Designing a minibinder against a Bacillota dUTPase

Target dUTPase sequence: MERDEEVITADRLAHIFALQAAFDAEVIQKRGLEQITREEWLQKETLAMISELSELLDEVNFKWWKNAKPIDEDAIKEELVDIMHFFVSMCLKAGFTPEELYERYKKKNQENFDRQAGLSKKEGYSF

Starting binder sequence: GLMTKEDIRELKRILRDFVRDNRRESRAFDGSEASERALDQAQEDFKRRFRELAEGYYRAEAEEQ

Predicted starting complex, target first:
């Protein structure tokens, strides 16, 4: 209790990982899913994430050739949180710690900045 | 069970076809109902093919957030 505010503020990524690990374990236990392998989970969660991305497309007026709908900001945020749950669950299945994810993210982020500024031999991301 | 290699290849085709068809029909768009329907069809084909492929491999309720 005495550490809740300071720990939560200092390491929200680790807290998210811990919450997700607990939720995944509860689902597996309550539904008797211990036989599902790590690779099967990664495939299932990849398909679920593709489904969530398809839903998100509709929420952001992907159909530019139609009249735009009013944006439902809460629906967009809900879909992004759903995607975050699947992403973190997949990270746990892949063996990430929050520390390793953070370090790899920082390294990639710097490479992306270098690429956009012309400091890298590789091209930046584009469509 | 794990996705078969054939299903994984089909999934990649479904995704690639959607991106390619959407880009092609976007470039051909002229505001007519026919060009709107061509874009609608690209998205509907993606949704139908994806659902048919994925139906046995995941369930939204089993993948709760």
């Amino acid at each position: 209790m005495e550490r809740d505010e300071e720990v939560i503020t200092a390491d929200r990524l680790a807290h998210i990982f811990a919450l997700q690990a607990a939720f995944d374990a509860e689902v597996i236990q309550k539904r008797g899913l211990e036989q599902i392998t790590r690779e099967e989970w990664l495939q299932k969660e990849t398909l679920a994430m593709i489904s969530e991305l398809s839903e998100l497309l509709d929420e952001v007026n992907f159909k530019w050739w139609k009249n735009a709908k009013p944006i439902d900001e809460d629906a967009i945020k809900e879909e992004l949180v759903d995607i975050m749950h699947f992403f973190v669950s997949m990270c746990l299945k892949a063996g990430f710690t929050p520390e390793e994810l953070y370090e790899r993210y920082k390294k990639k982020n710097q490479e992306n900045f270098d690429r956009q500024a012309g400091l890298s031999k590789k091209e930046g991301y584009s469509f | 069970g794990l996705m078969t290699k054939e299903d994984i290849r089909e999934l990649k085709r479904i995704l690639r076809d959607f991106v390619r068809d959407n880009r092609r029909e976007s470039r051909a768009f002229d505001g007519s109902e026919a060009s709107e329907r061509a874009l609608d069809q690209a998205q509907e084909d993606f949704k139908r093919r994806f659902r048919e492929l994925a139906e046995g491999y995941y369930r939204a309720e089993a993948e709760e957030q």

All structures and binding outcomes here are computed predictions, with no measurements behind them.

1. The first mutant is Asp40→Leu. In the starting binder, Asp40 hydrogen-bonds to target Trp65 and forms a salt bridge with target Lys66. The edit is predicted to be neutral, so the starting design remains the running best. Leucine rests against Trp65 while binder Glu36 takes over the salt bridge, which may offset the loss.

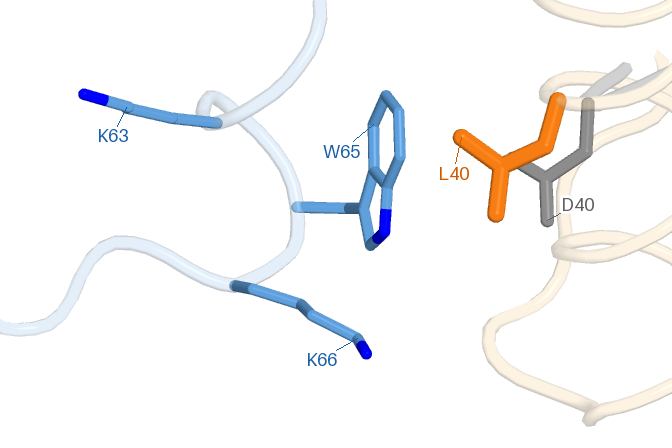
Asp40→Leu beside target Lys63, Trp65 and Lys66, with the old side chain gray, the new one orange and target residues blue. Each close-up shows one of several predicted models, with close polar atoms joined by dashes; the text follows the consensus of the predictions, so the two can differ.

2. Glu36→Asp + Phe50→Tyr changes a glutamate lying against target Trp65 and a ring touching target Leu47, Ile50 and Ser51. Predicted affinity decreases. The mutant cannot be placed reliably, so its contacts are unknown. A shorter acid or a hydroxyl in a largely nonpolar patch could be responsible.

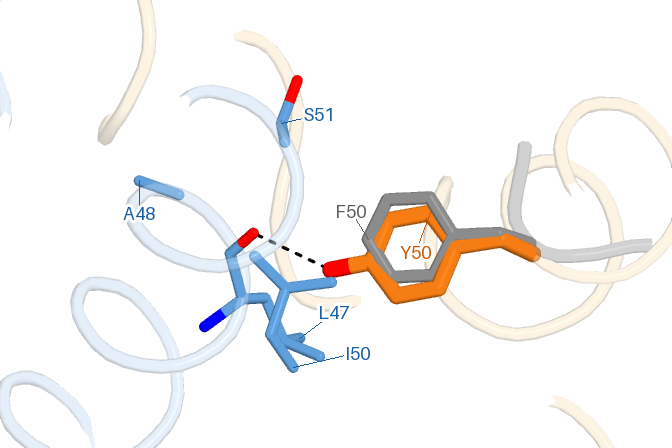
Phe50→Tyr with target Leu47, Ala48, Ile50 and Ser51.

3. Phe46→Ser + Gln65→Lys replaces two marginal residues: the first grazes target Ile50 and Ser54, the second target Phe23 and His85. Predicted binding is improved, and this mutant becomes the running best. Neither new residue holds a contact. Among other shifts, binder Asn22 meets target Phe62 and binder Gln43 loses its hydrogen bond to target Asp58, but the contacts do not clearly explain the gain.

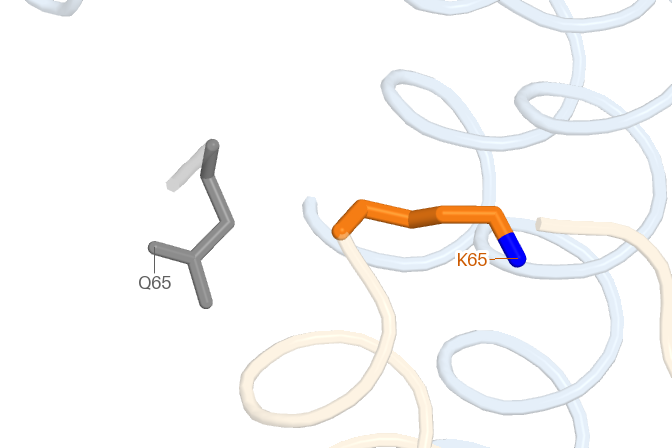
Gln65→Lys, with the old binder laid onto the new pose and no target residue near enough to draw.

4. Leu2→Ile alters a loop residue nestled against target Glu39, Glu40 and Gln43. The edit is expected to hurt. Isoleucine keeps those neighbors, but binder Met3 loses target Leu47 and binder Asn22 loses target Phe62. Branching closer to the backbone may shift how the binder sits.

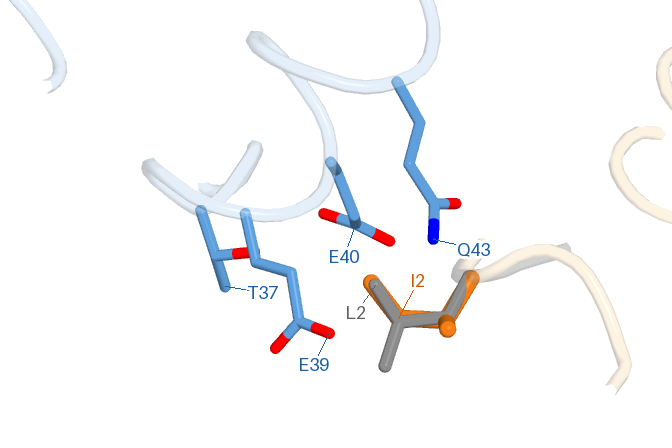
Leu2→Ile with target Thr37, Glu39, Glu40 and Gln43.

5. In Phe18→Ile + Lys47→Arg, the original ring touches target Phe62 and the lysine pairs with target Asp58. The combination is predicted to weaken binding. Arginine keeps the salt bridge and adds hydrogen bonds to target Ser54, but binder Ile18 and Asn22 both lack contact with Phe62. The lost aromatic packing may outweigh the polar gains.

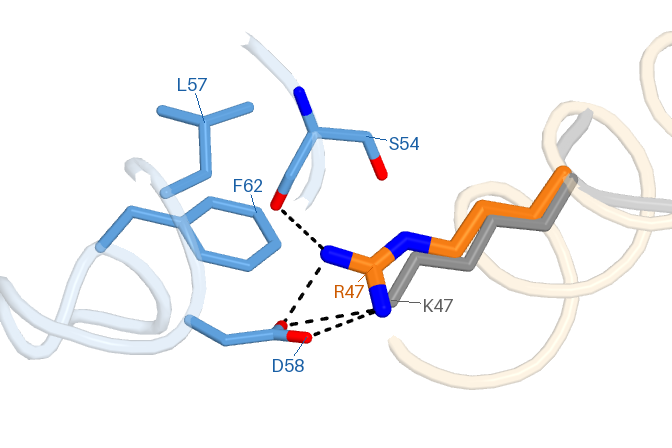
Lys47→Arg with target Ser54, Leu57, Asp58 and Phe62.

6. Gly1→Met adds a side chain where the binder makes a backbone hydrogen bond to target Glu40. Predicted binding is unchanged, and the edit is not kept. Methionine makes the same bond, and its side chain appears to contribute little.

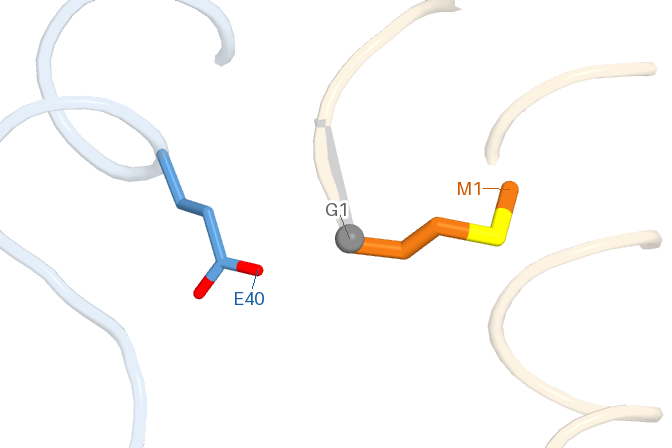
Gly1→Met beside target Glu40.

7. Gly1→Val changes the same glycine, bonded to target Glu40. This substitution is predicted to be deleterious. The backbone bond survives, but binder Asn22 and Glu36 lose their packing with target Phe62 and Trp65, respectively. Since methionine is tolerated, valine's branching may be the difficulty, though the local contacts do not show why.

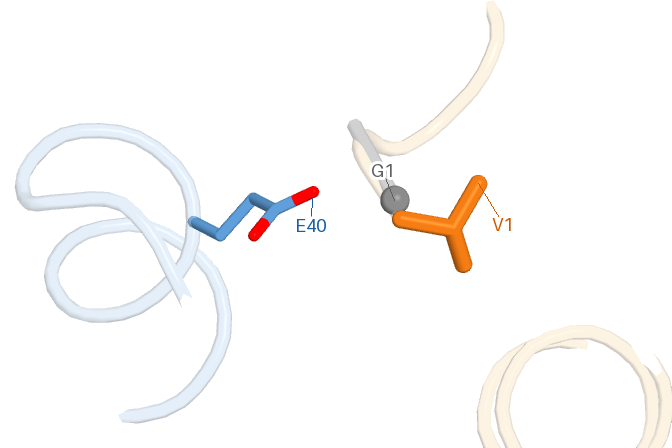
Gly1→Val beside target Glu40.

8. Gln43→Met + Tyr57→Arg edits the binder's second helix. Its Gln43 lies against target Phe62, Lys63 and Trp65, while Tyr57 hydrogen-bonds to target Lys44 and touches target Leu47. Predicted affinity decreases sharply, and no trustworthy bound structure emerges. Repulsion between arginine and Lys44 is plausible, but neither edit can be singled out.

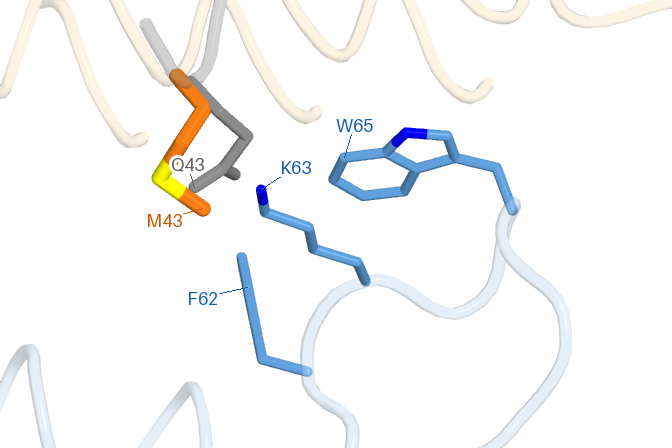
Gln43→Met with target Phe62, Lys63 and Trp65.

9. Glu44→Asp shortens an acid that only brushes target Lys63. The predicted effect is neutral, and the running best stands. Aspartate makes similarly faint contact, suggesting that side-chain length matters little here.

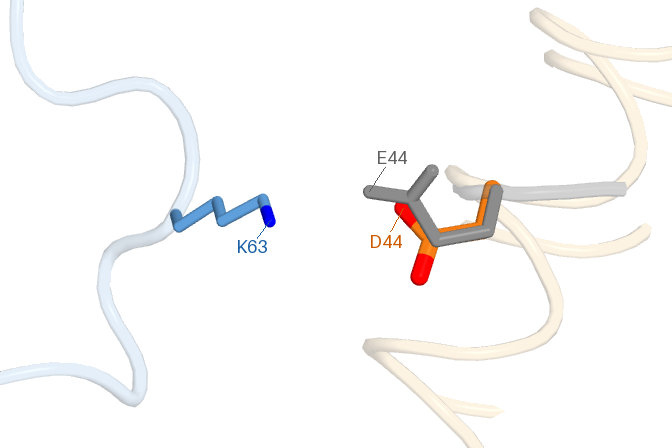
Glu44→Asp beside target Lys63.

10. Asn22→Ser + Ser26→Thr edits the binder's first helix, where Asn22 touches target Phe62 and Ser26 just reaches target Trp64. Predicted affinity stays about the same, so neither edit is carried forward. Ser22 has no lasting contact, while Thr26 settles against Trp64; the loss and gain may cancel.

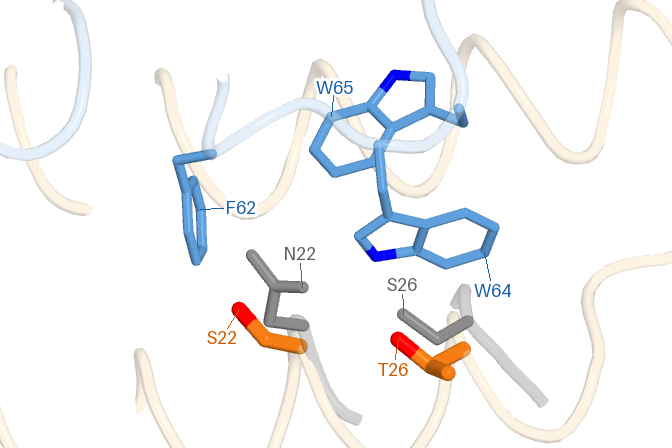
Asn22→Ser + Ser26→Thr with target Phe62, Trp64 and Trp65.

11. Phe29→Tyr + Ala54→Val changes a loop ring resting on target Trp64 and Trp65 and an alanine with no stable target contact. The pair is predicted to strengthen binding, and both edits enter the running best. Tyrosine retains both tryptophans, and valine reaches target Leu47. That added hydrophobic contact is a likely contributor, although the edits are not tested separately.

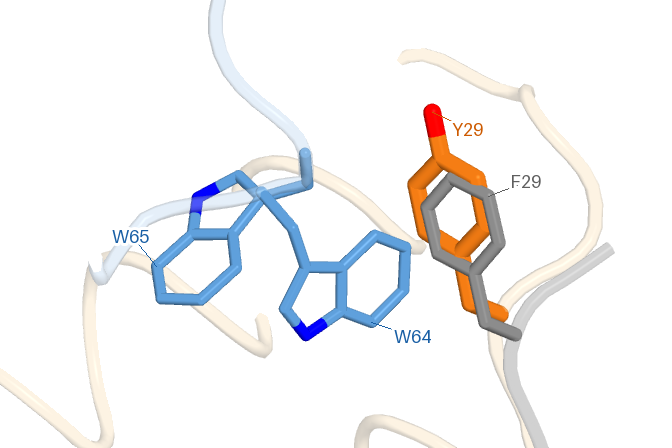
Phe29→Tyr with target Trp64 and Trp65.

12. Gln43→Tyr replaces the binder glutamine lying against target Phe62, Lys63 and Trp65. Predicted affinity increases, making this the running best. Tyrosine keeps those contacts and hydrogen-bonds to target Asp58. Binder Phe18 also gains target Leu57, and binder Asp40 pairs with target Lys63. A ring tipped with a hydroxyl seems to suit a site where aromatic side chains border an acid.

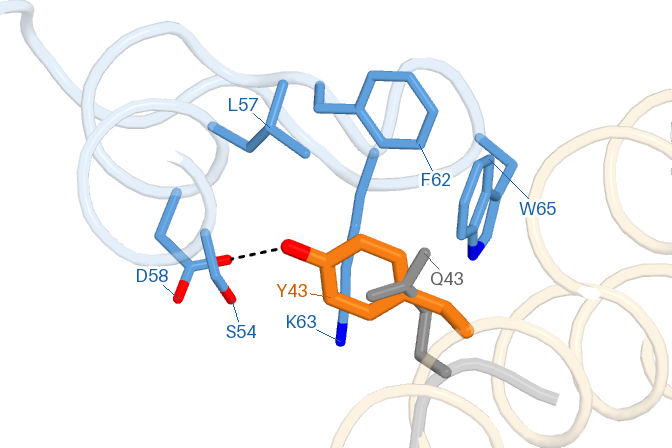
Gln43→Tyr with target Ser54, Leu57, Asp58, Phe62, Lys63 and Trp65.

13. Leu2→Phe + Leu39→Met exchanges two leucines, the first touching target Glu39, Glu40 and Gln43, the second target Trp64 and Trp65. Predicted binding is reduced. Methionine keeps both tryptophans, but phenylalanine loses target Gln43, and the bridge from binder Asp40 to target Lys63 disappears. A poorer fit of the bulky ring is one possible cause.

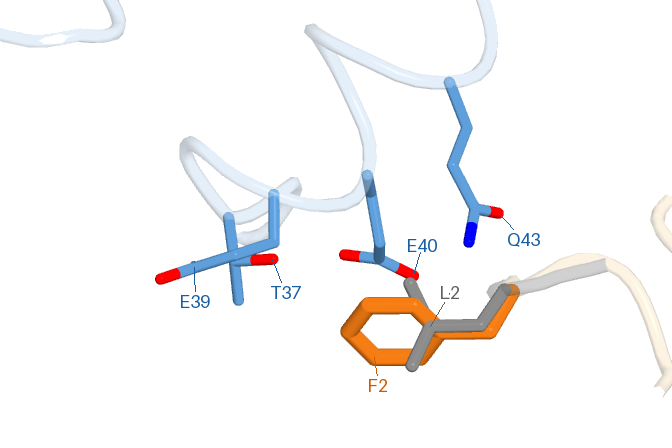
Leu2→Phe with target Thr37, Glu39, Glu40 and Gln43.

14. Ile8→Val trims a residue in glancing contact with target Gln43. It is expected neither to help nor to hurt, and is not kept. Valine makes no persistent contact, so this position probably contributes little to the interface.

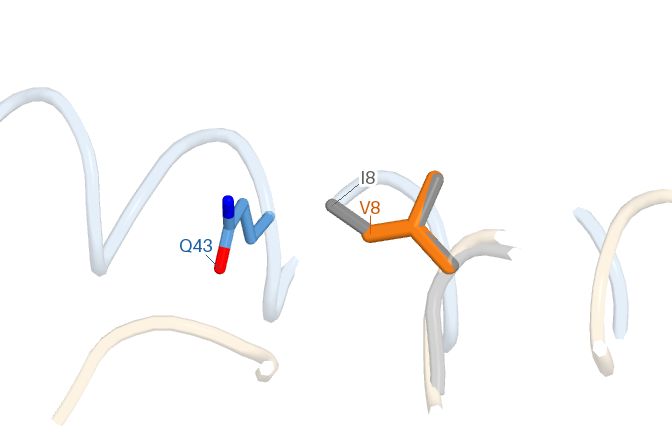
Ile8→Val beside target Gln43.

15. Glu36→Ser + Tyr57→Gln replaces an acid salt-bridged to target Lys66 and a tyrosine that leans on and hydrogen-bonds to target Lys44. The mutant is predicted to be strongly deleterious. Serine only skims target Trp65 and Lys66, and glutamine holds no contact. Losing interactions toward both ends of the second helix probably outweighs new packing by binder Leu11 and Leu15.

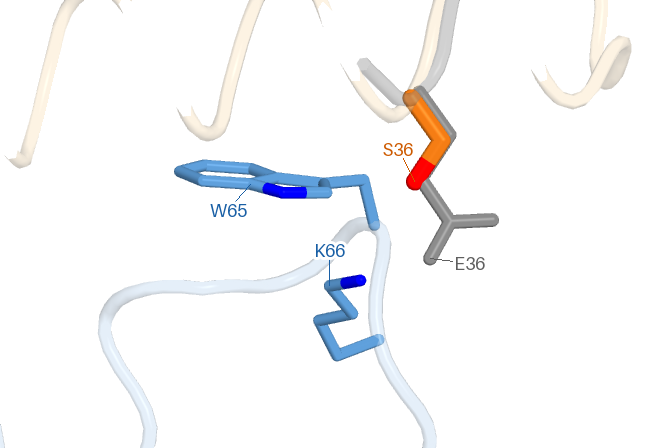
Glu36→Ser with target Trp65 and Lys66.

16. In Tyr43→Lys + Glu61→Asp, the tyrosine contacts target Asp58, Phe62, Lys63 and Trp65, and the glutamate pairs with target Lys44. Predicted binding is greatly reduced. Lysine forms a salt bridge with Asp58 and keeps Phe62, but loses Lys63 and Trp65. Aspartate retains its bridge yet sits near target Glu40, as does binder Glu64. Lost packing and repulsion between acids may both contribute.

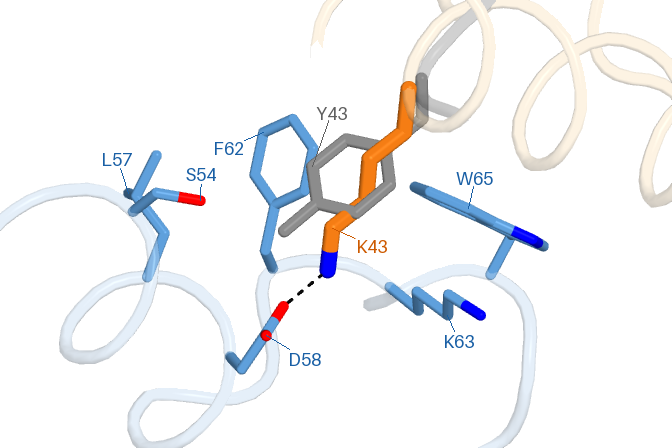
Tyr43→Lys with target Ser54, Leu57, Asp58, Phe62, Lys63 and Trp65.

17. Tyr29→Arg replaces the ring spanning target Trp64 and Trp65. This edit alone is predicted to weaken binding substantially. Arginine touches only Trp64, and binder Glu36 loses its salt bridge to target Lys66. The tryptophan pair appears to prefer an aromatic partner, and a positive charge may be unwelcome near the flanking target lysines.

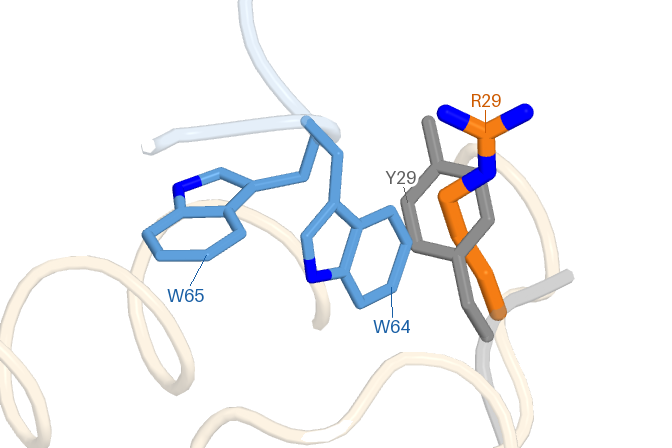
Tyr29→Arg with target Trp64 and Trp65.

18. Phe18→Trp + Tyr29→Phe enlarges the ring touching target Leu57 and Phe62 and restores the original ring on target Trp64 and Trp65. Together they are expected to hurt. Phe29 keeps both tryptophans, whereas Trp18 retains only Leu57. As with isoleucine at this position, losing Phe62 is a plausible cause, though the missing hydroxyl at position 29 could also matter.

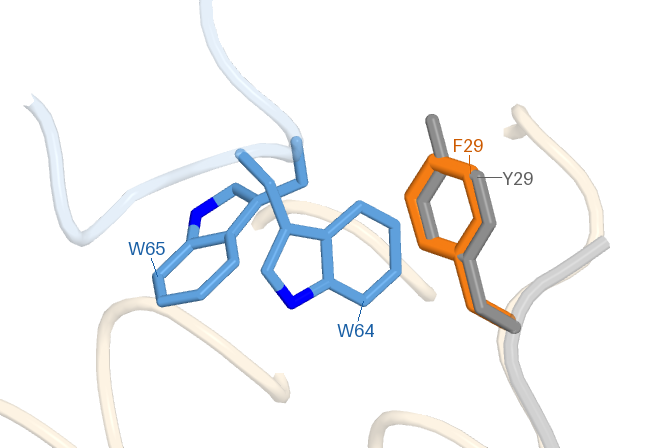
Tyr29→Phe with target Trp64 and Trp65.

19. Leu2→Ala + Tyr58→Asn shrinks the leucine against target Glu39, Glu40 and Gln43 and a tyrosine against target Lys44. A large decrease in predicted affinity follows. Alanine offers only a backbone hydrogen bond to Glu40, which binder Gly1 loses. Asparagine has no stable partner, and binder Val54 parts from target Leu47. The smaller side chains probably leave this target helix poorly covered.

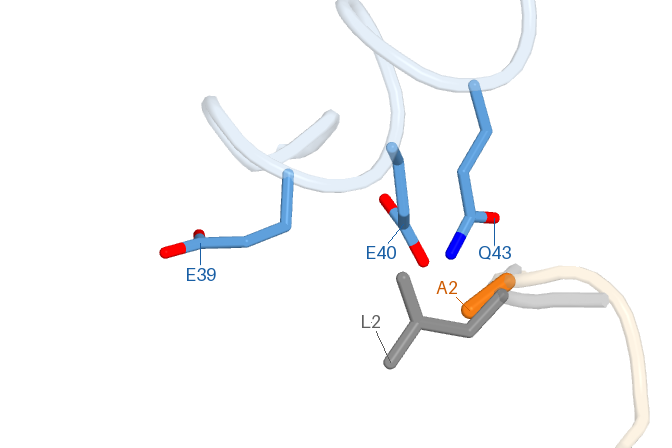
Leu2→Ala with target Glu39, Glu40 and Gln43.

The best design overall is mutant 12, carrying Phe29→Tyr + Gln43→Tyr + Phe46→Ser + Ala54→Val + Gln65→Lys. Its predicted binding is greatly improved over the start, and its interface is modelled with confidence.

Final binder sequence: GLMTKEDIRELKRILRDFVRDNRRESRAYDGSEASERALDQAYEDSKRRFRELVEGYYRAEAEEK

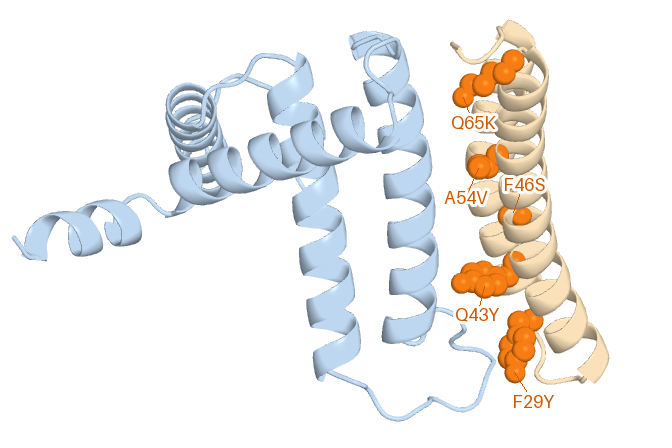
The final complex, with the target pale blue, the binder pale orange and side chains that differ from the start as orange spheres.

Around the target loop from Phe62 to Lys66, the predictions favor aromatic packing bordered by acids. Single edits give the clearest support to tyrosine at binder position 43, which also reaches target Asp58, and an aromatic ring at position 29 across the target tryptophans. Binder Phe18 and Leu39 complete this packing. Binder Glu36, Asp40 and Glu44 pair with the loop's lysines, although Asp40 is replaceable in the starting design, and binder Lys47 pairs with target Asp58.

Along the target helix from Glu39 to Ser51, the predictions favor leucine at binder position 2, nonpolar cover from binder Met3, Leu11, Phe50 and Val54, and binder Tyr57, Tyr58 and Glu61 around target Lys44. Much of this rests on paired edits or modelled contacts alone. Binder positions 8 and 44 tolerate conservative changes. The predictions argue against valine at position 1, isoleucine at position 2, and trading interface rings for charged or small polar side chains, even when the trade offers a new salt bridge.